Target sequence (DUF1617 family protein from Paenibacillus): MKIYNHQLEKLIVFLHSLELERKDSRMRTRFKNLLIDKLQTVMDETVEINKQYIAHDENNQPIKENGDYLIKDNVKRVADINELMNEAYEVPQDINNREMLLSIKDSVLNHSPATFKGDEADTYDMVCELVEQIEYE

Starting minibinder sequence (65 residues): MTKKERKEQEKEFAKFVKENYEELKDLSIEELIQALRFLRGETVSDEAEEGMEIVLEILKEKAKK

Modelled complex:
């Protein structure tokens, strides 16, 4: 199951919103925790990218303007962050994840609200495309 | 909104996050994720970085429940 880093936040919010029973709720919580751990890693990587673009003076000291770091080449910084956001997190469809991923697929497709509007409908379409990658046989 | 005004709002929010840690524990997962998005804005600062660390810590704690 391939999840792009820019999809993590909306997926977490969507899964959290589901009203689920018993084991399906535990599986949703397990998956949500994996996604939040990955989100932490992605955020740490954005911090490291930002540090690469901090301008330094002749004494190798970071330059600040009004408390903010001065950024050399902001276009390149943004491009590096976008590259990171377009990278994929692979959740393997293995024996260890089988129970969780099958529960997630069923919950998204069969236990979600009957109707969605606006941005919620776009988010649901995205989440459906993600869980339709889940194919155990 | 100007780029300067957005940067100022991001710094004010980072200060709010740092000063109101206990109140942030009452935020929803959705609100905490929105806070992360806002702190990732136009500014690169120690305050924004620290704010993101605080919000992520709270987010992970709530997710364990």
């Amino acid at each position: 199951m391939k999840i792009y880093n820019h999809q993590l936040e909306k997926l977490i919010v969507f899964l959290h919103s589901l009203e689920l029973e018993r084991k399906d709720s535990r599986m949703r919580t397990r998956f949500k925790n994996l996604l939040i751990d990955k989100l932490q890693t992605v955020m740490d990587e954005t911090v490291e990218i930002n540090k690469q673009y901090i301008a330094h003076d002749e004494n190798n000291q970071p330059i600040k303007e009004n408390g903010d770091y001065l950024i050399k080449d902001n276009v390149k910084r943004v491009a590096d962050i976008n590259e990171l956001m377009n990278e994929a997190y692979e959740v393997p469809q293995d024996i260890n994840n089988r129970e969780m991923l099958l529960s997630i697929k069923d919950s998204v497709l069969n236990h979600s609200p009957a109707t969605f509007k606006g941005d919620e409908a776009d988010t649901y379409d995205m989440v459906c495309e993600l869980v339709e990658q889940i194919e155990y046989e | 909104m100007t780029k300067k005004e957005r940067k100022e709002q991001e710094k004010e929010f980072a200060k709010f996050v740092k000063e109101n840690y206990e109140e942030l524990k009452d935020l929803s997962i959705e609100e905490l994720i929105q806070a992360l998005r806002f702190l990732r804005g136009e500014t690169v600062s120690d305050e924004a970085e620290e704010g993101m660390e605080i919000v992520l810590e709270i987010l992970k704690e709530k997710a364990k429940k």

The site consisted of a helical surface and a neighboring loop. From binder helix 3, I29 lay against target H16, E30 against target V13, I33 against target E9, I12 and V13, and L36 against target L39. Binder R37 and R40 formed salt bridges with target E9, and R40 also touched target M43. From binder helix 4, E49 met target V47 and K51, L56 covered target Q40 and M43, and L59 rested on target I36. Binder K11, T43, V44 and D46 engaged the target loop spanning K64 to I71.

All structures and effects on binding were computed, and none has been tested by experiment. Each variant was compared with the baseline, the best design up to that point.

## Variant 1: I29Y

I29Y, in helix 3, left predicted binding about the same. The isoleucine had touched target H16, while the larger tyrosine also reached target I12 and K32, hydrogen bonding to the lysine. Binder L56 picked up target L39, but binder I33 lost target I12, binder E49 its salt bridge to target K51, and binder A63 its backbone hydrogen bond to target N33. Gains and losses may have canceled, and I29 stayed.

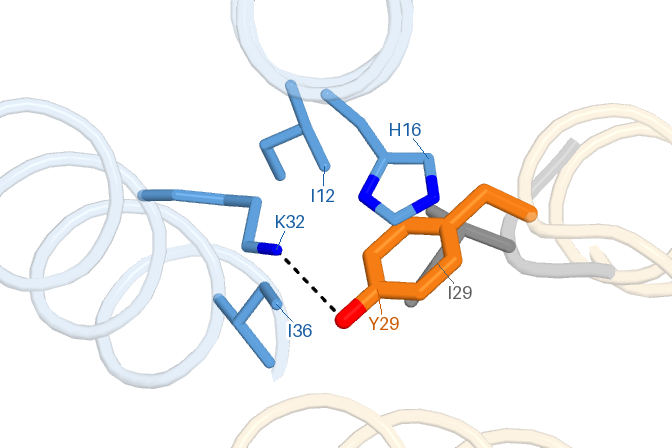
I29Y is shown with the old side chain in gray, the new one in orange, and target I12, H16, K32 and I36 in blue. Only one of the repeated predictions is pictured each time, with dashes for its possible hydrogen bonds; the text follows the consensus of the predictions, so the two can differ.

## Variant 2: K11R + L24I

K11R + L24I was a better predicted binder. In helix 1, K11 had hydrogen bonded to the backbone of target N66, whereas R11 formed a salt bridge with target D68. Position 24, in helix 2, had no lasting contact with the target before or after. Arginine's guanidinium group pairs well with a carboxylate, which offered a plausible explanation, but the edits were not tested separately. Both entered the baseline.

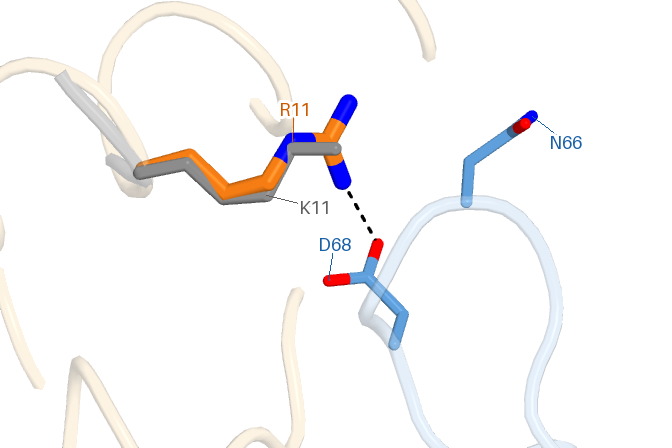
K11R is shown with target N66 and D68.

## Variant 3: L56Y

L56Y, in helix 4, was predicted to impair binding. Leucine had packed against target Q40 and M43, and tyrosine kept only Q40. A rigid ring with a polar tip probably suited this partly hydrophobic patch less well than an aliphatic chain. The baseline kept L56.

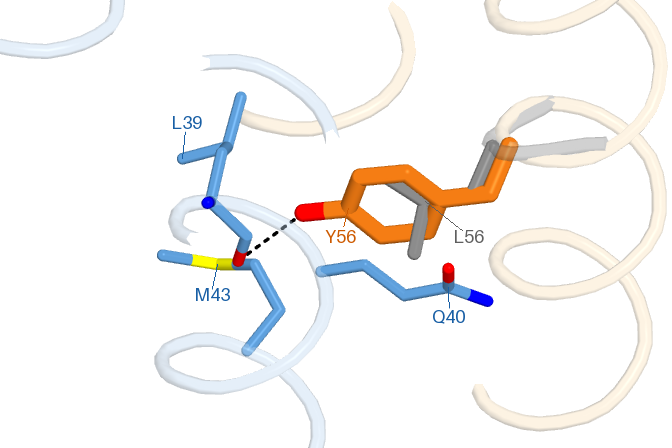
L56Y appears beside target L39, Q40 and M43.

## Variant 4: R37N + R40L

R37N + R40L made little difference to predicted binding. Both helix 3 positions gave up their salt bridges to target E9, although N37 hydrogen bonded to it. L40 remained against target M43, and binder M52 gained contact with target M43 and V47. Either the charge pairs contributed little or the added hydrophobic packing made up for them. Neither edit was kept.

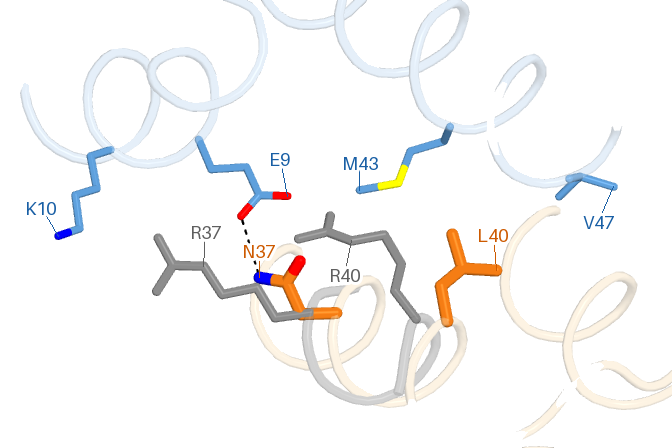
R37N + R40L is shown with target E9, K10, M43 and V47.

## Variant 5: D46F + L56T

D46F + L56T was a far poorer predicted binder. The binder could not be placed reliably on the target, so its new contacts were unknown. Before these helix 4 edits, D46 had formed a salt bridge with target K64 and had both hydrogen bonded to and packed against target Y69. Phenylalanine cannot supply those polar interactions, and threonine offers less hydrophobic surface than the leucine that had covered target Q40 and M43. Either edit or both could have been responsible, and both were dropped.

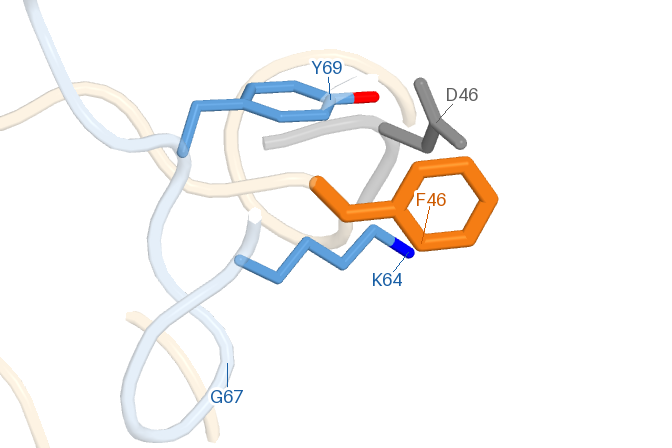
D46F is shown with target K64, G67 and Y69.

## Variant 6: E30W + R40F

Together, E30W + R40F in helix 3 were predicted to impair binding. W30 lay against target V13 just as the glutamate had, finding no new partner for its bulk. F40 retained target M43 and added target T46, but lost the salt bridge to target E9. The contacts did not reveal which aromatic residue carried the cost, and the baseline stood.

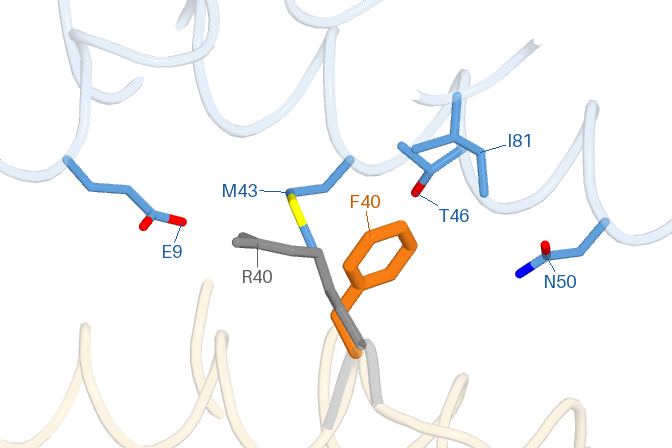
R40F appears with target E9, M43, T46, N50 and I81.

## Variant 7: R40N + K64V

Predicted binding was essentially unchanged by R40N + K64V. Binder N40 stayed against target M43 and replaced the salt bridge to target E9 with a hydrogen bond to target T46, perhaps an even trade. At the end of helix 4, binder K64 had only grazed target N33, and valine was similarly marginal beside target T29 and N33. Neither edit was carried forward.

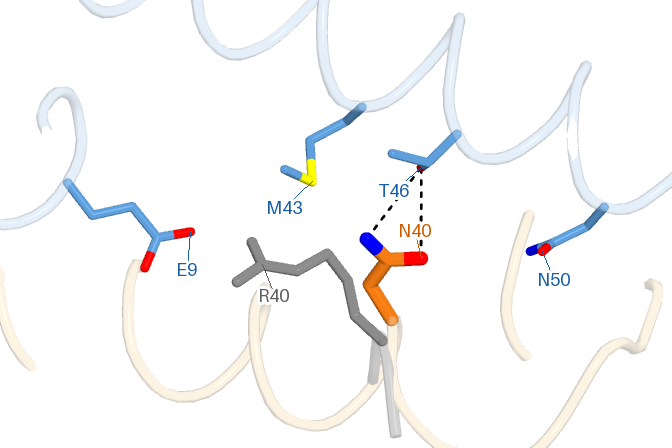
R40N is shown with target E9, M43, T46 and N50.

## Variant 8: A63L

A63L was neither a better nor a poorer predicted binder. Late in helix 4, alanine had made only glancing contact with target T29, K32, N33 and I36, while leucine settled against target I12, H16, K32 and I36. There was evidently room for a larger side chain, but the contacts did not explain why filling it brought no gain. A63 remained.

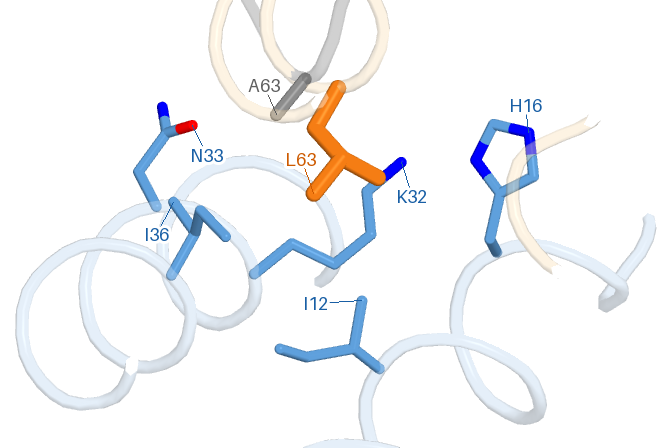
A63L is shown among target I12, H16, K32, N33 and I36.

## Variant 9: R40H + L56M

With R40H + L56M, predicted binding stayed about level. H40 lost the salt bridge to target E9, but packed against target M43, T46 and I81 and hydrogen bonded to T46. M56 kept target Q40 and exchanged target M43 for L39, while binder K60 also reached Q40. Methionine, being flexible and hydrophobic, may have been a reasonable substitute for leucine, although the two edits could have offset each other. The baseline did not change.

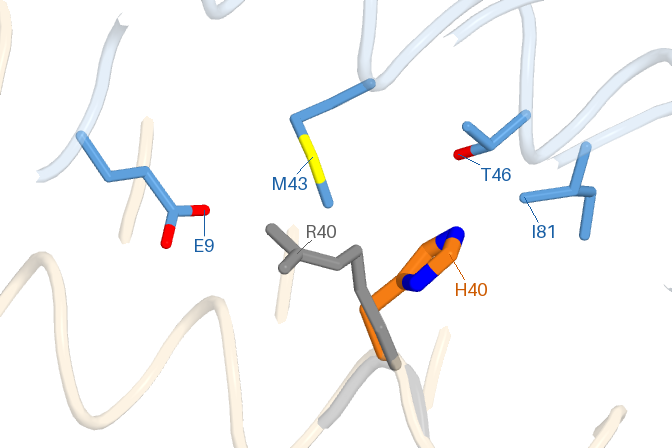
R40H appears with target E9, M43, T46 and I81.

## Variant 10: L56K

L56K gave a poorer predicted binder. Leucine's packing against target Q40 and M43 gave way to a backbone hydrogen bond with Q40 and a salt bridge with target D44. Binder R40 gained target M85 and binder V44 gained target I54, but binder E53 now sat near the like charge of target D44. The new interactions apparently did not repay the loss of a hydrophobic side chain, and repulsion may have added to the cost. L56 was retained.

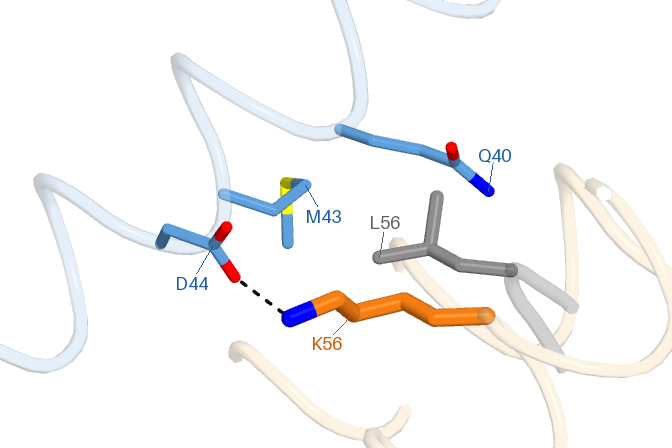
L56K is shown with target Q40, M43 and D44.

## Variant 11: R37H

R37H had no clear effect on predicted binding. Histidine still lay against target E9, with a hydrogen bond in place of the salt bridge, and binder R40 gained contact with target M85. As with the earlier asparagine, a hydrogen-bonding partner for E9 seemed sufficient here. The edit was not adopted.

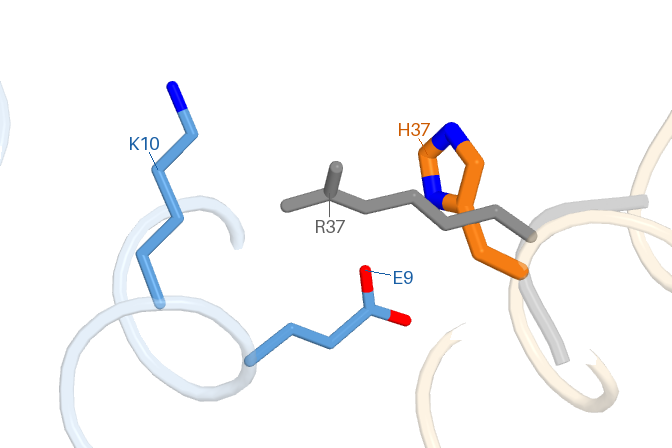
R37H appears beside target E9 and K10.

## Variant 12: E49Y

E49Y, in helix 4, roughly matched the baseline in predicted binding. Tyrosine preserved the glutamate's contact with target V47 and added a hydrogen bond to target N50. Binder M52 also met target M43, and binder K60 met target Q40. As with A63L, a fuller set of contacts did not translate into an advantage, and E49 stayed.

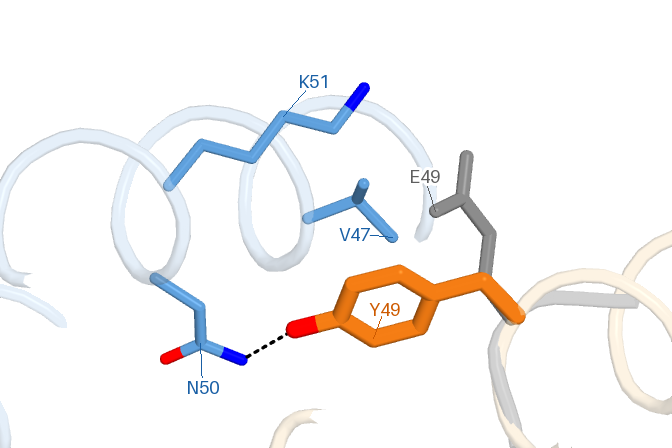
E49Y is shown with target V47, N50 and K51.

## Variant 13: K65H

K65H left predicted binding much as it was. Neither lysine nor histidine held a persistent target contact at the binder's C terminus, which probably explained the indifference. The baseline kept K65.

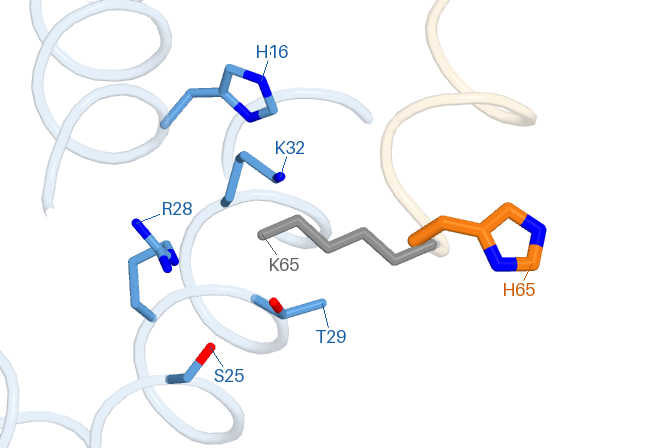
K65H is shown with target H16, S25, R28, T29 and K32.

## Variant 14: T43D

T43D was predicted to improve binding. In the loop between helices 3 and 4, threonine had only brushed target D68, and aspartate had no stable target partner. Elsewhere, binder K7 gained a salt bridge to target D68, binder R40 reached target M85, and binder V44 reached target I54. However, V44 lost its packing and backbone hydrogen bond with target Y69, and binder D46 lost its salt bridge to target K64.

The effect may have been indirect, through a shift in how the binder loop sat, but these mixed changes did not establish a cause. D43 joined the baseline.

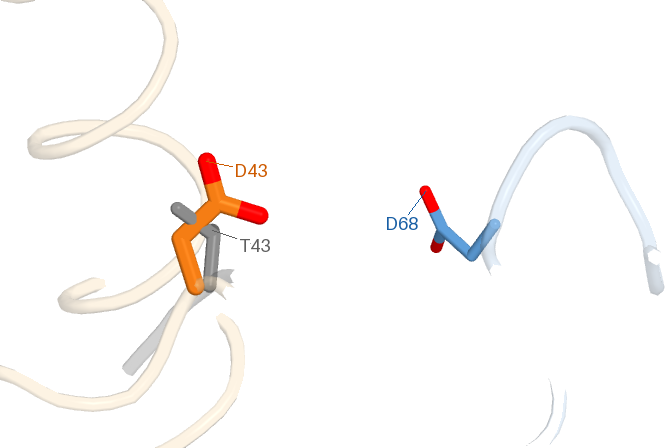
T43D is shown with target D68.

## Variant 15: Y21K + D43S

Y21K + D43S produced a better predicted binder. Position 21, in helix 2, made no sustained target contact with either side chain. Unlike the aspartate, S43 hydrogen bonded to target D68, as did the backbone of binder V44. Binder R11 added a hydrogen bond to the backbone of target N66 and packing against target G67. The recently gained links from binder K7, R40 and V44 to target D68, M85 and I54, respectively a salt bridge and packing contacts, disappeared.

A small, neutral hydroxyl side chain can approach a carboxylate more readily than another acid can, which may have helped the loops fit together. A contribution from K21 could not be excluded, and both edits were carried forward.

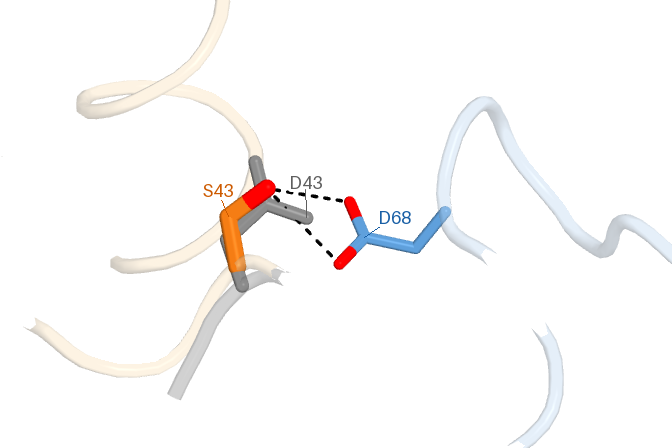
D43S appears beside target D68.

## Variant 16: R11L + S45N

R11L + S45N was a poorer predicted binder. Arginine had engaged target N66, G67 and D68, whereas leucine merely skimmed N66. In the binder loop, S45 had rested against target D68, and N45 hydrogen bonded to it instead. Target D68 also lost its packing with binder K7 and its hydrogen bond from the backbone of binder V44. Removing arginine's polar interactions was a plausible cost, but so was enlarging residue 45. Both edits were discarded.

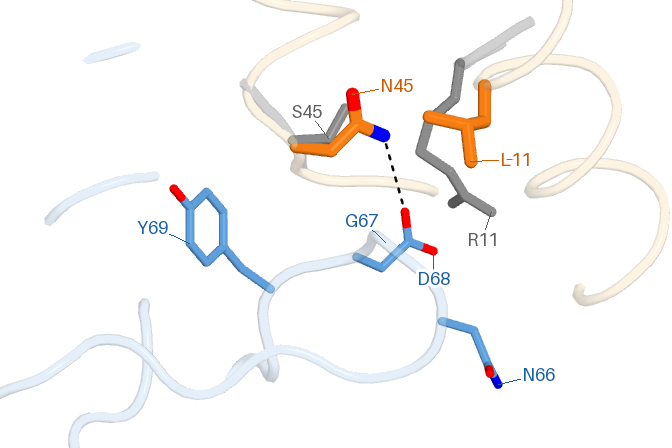
R11L + S45N is shown with target N66, G67, D68 and Y69.

## Variant 17: S45V

S45V was predicted to impair binding severely. Serine had sat against target D68, but valine scarcely reached it. The hydrogen bonds to D68 from binder S43 and the binder V44 backbone were lost, as was the contact of binder R11 with target G67. New contacts from binder K7 to target D68, binder R40 to target M85 and the binder E42 backbone to target R77 did not compensate. A branched, nonpolar side chain probably disturbed a loop arrangement that accommodated serine, a reading consistent with the N45 variant. S45 stayed.

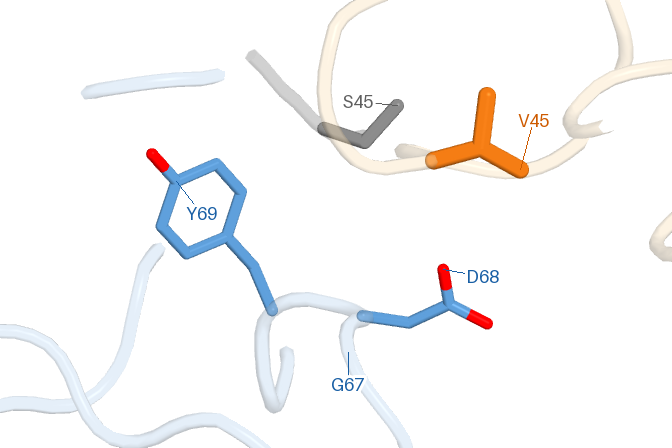
S45V is shown with target G67, D68 and Y69.

## The final design

Variant 15 was the best design overall and a far better predicted binder than the start, with a confidently modeled interface. Its net edits were K11R + Y21K + L24I + T43S, the last reached by way of aspartate.

Final sequence: MTKKERKEQEREFAKFVKENKEEIKDLSIEELIQALRFLRGESVSDEAEEGMEIVLEILKEKAKK

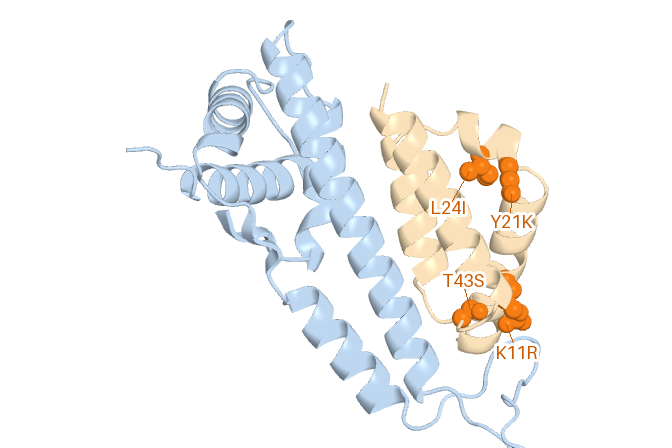
The final complex is shown with the target in pale blue, the binder in pale orange, and the side chains that differ from the start as orange spheres.

## What the predictions favored

The predictions favored a close polar fit to the target loop around D68, and every improvement included an edit near it. The preferred arrangement had arginine at binder position 11, reaching target N66, G67 and D68, and small serines at positions 43 and 45. Evidence was most direct for S45, since R11 and S43 each arrived with a helix 2 edit. Binder V44 packed against target N50, Y69 and I71, and binder D46 paired with target K64 and Y69. Both looked worth preserving, although V44 was never varied and D46 never alone.

On the target helices, the predictions favored a nonaromatic hydrophobic residue at binder position 56, with leucine retained and methionine tolerated in a paired edit. Binder I33 and L59 supplied further hydrophobic contacts but went untested. Position 37 accepted other hydrogen-bonding partners for target E9, and position 40 accepted leucine, asparagine or histidine in paired edits, always touching target M43. Larger side chains at binder positions 29, 49 and 63 brought no predicted gain, nor did edits at the C terminus.

The clearest things to avoid in the binder were valine at position 45 and tyrosine or lysine at position 56. The predictions also disfavored D46F + L56T strongly, along with E30W + R40F and R11L + S45N, though those results applied to the pairs rather than to any single edit.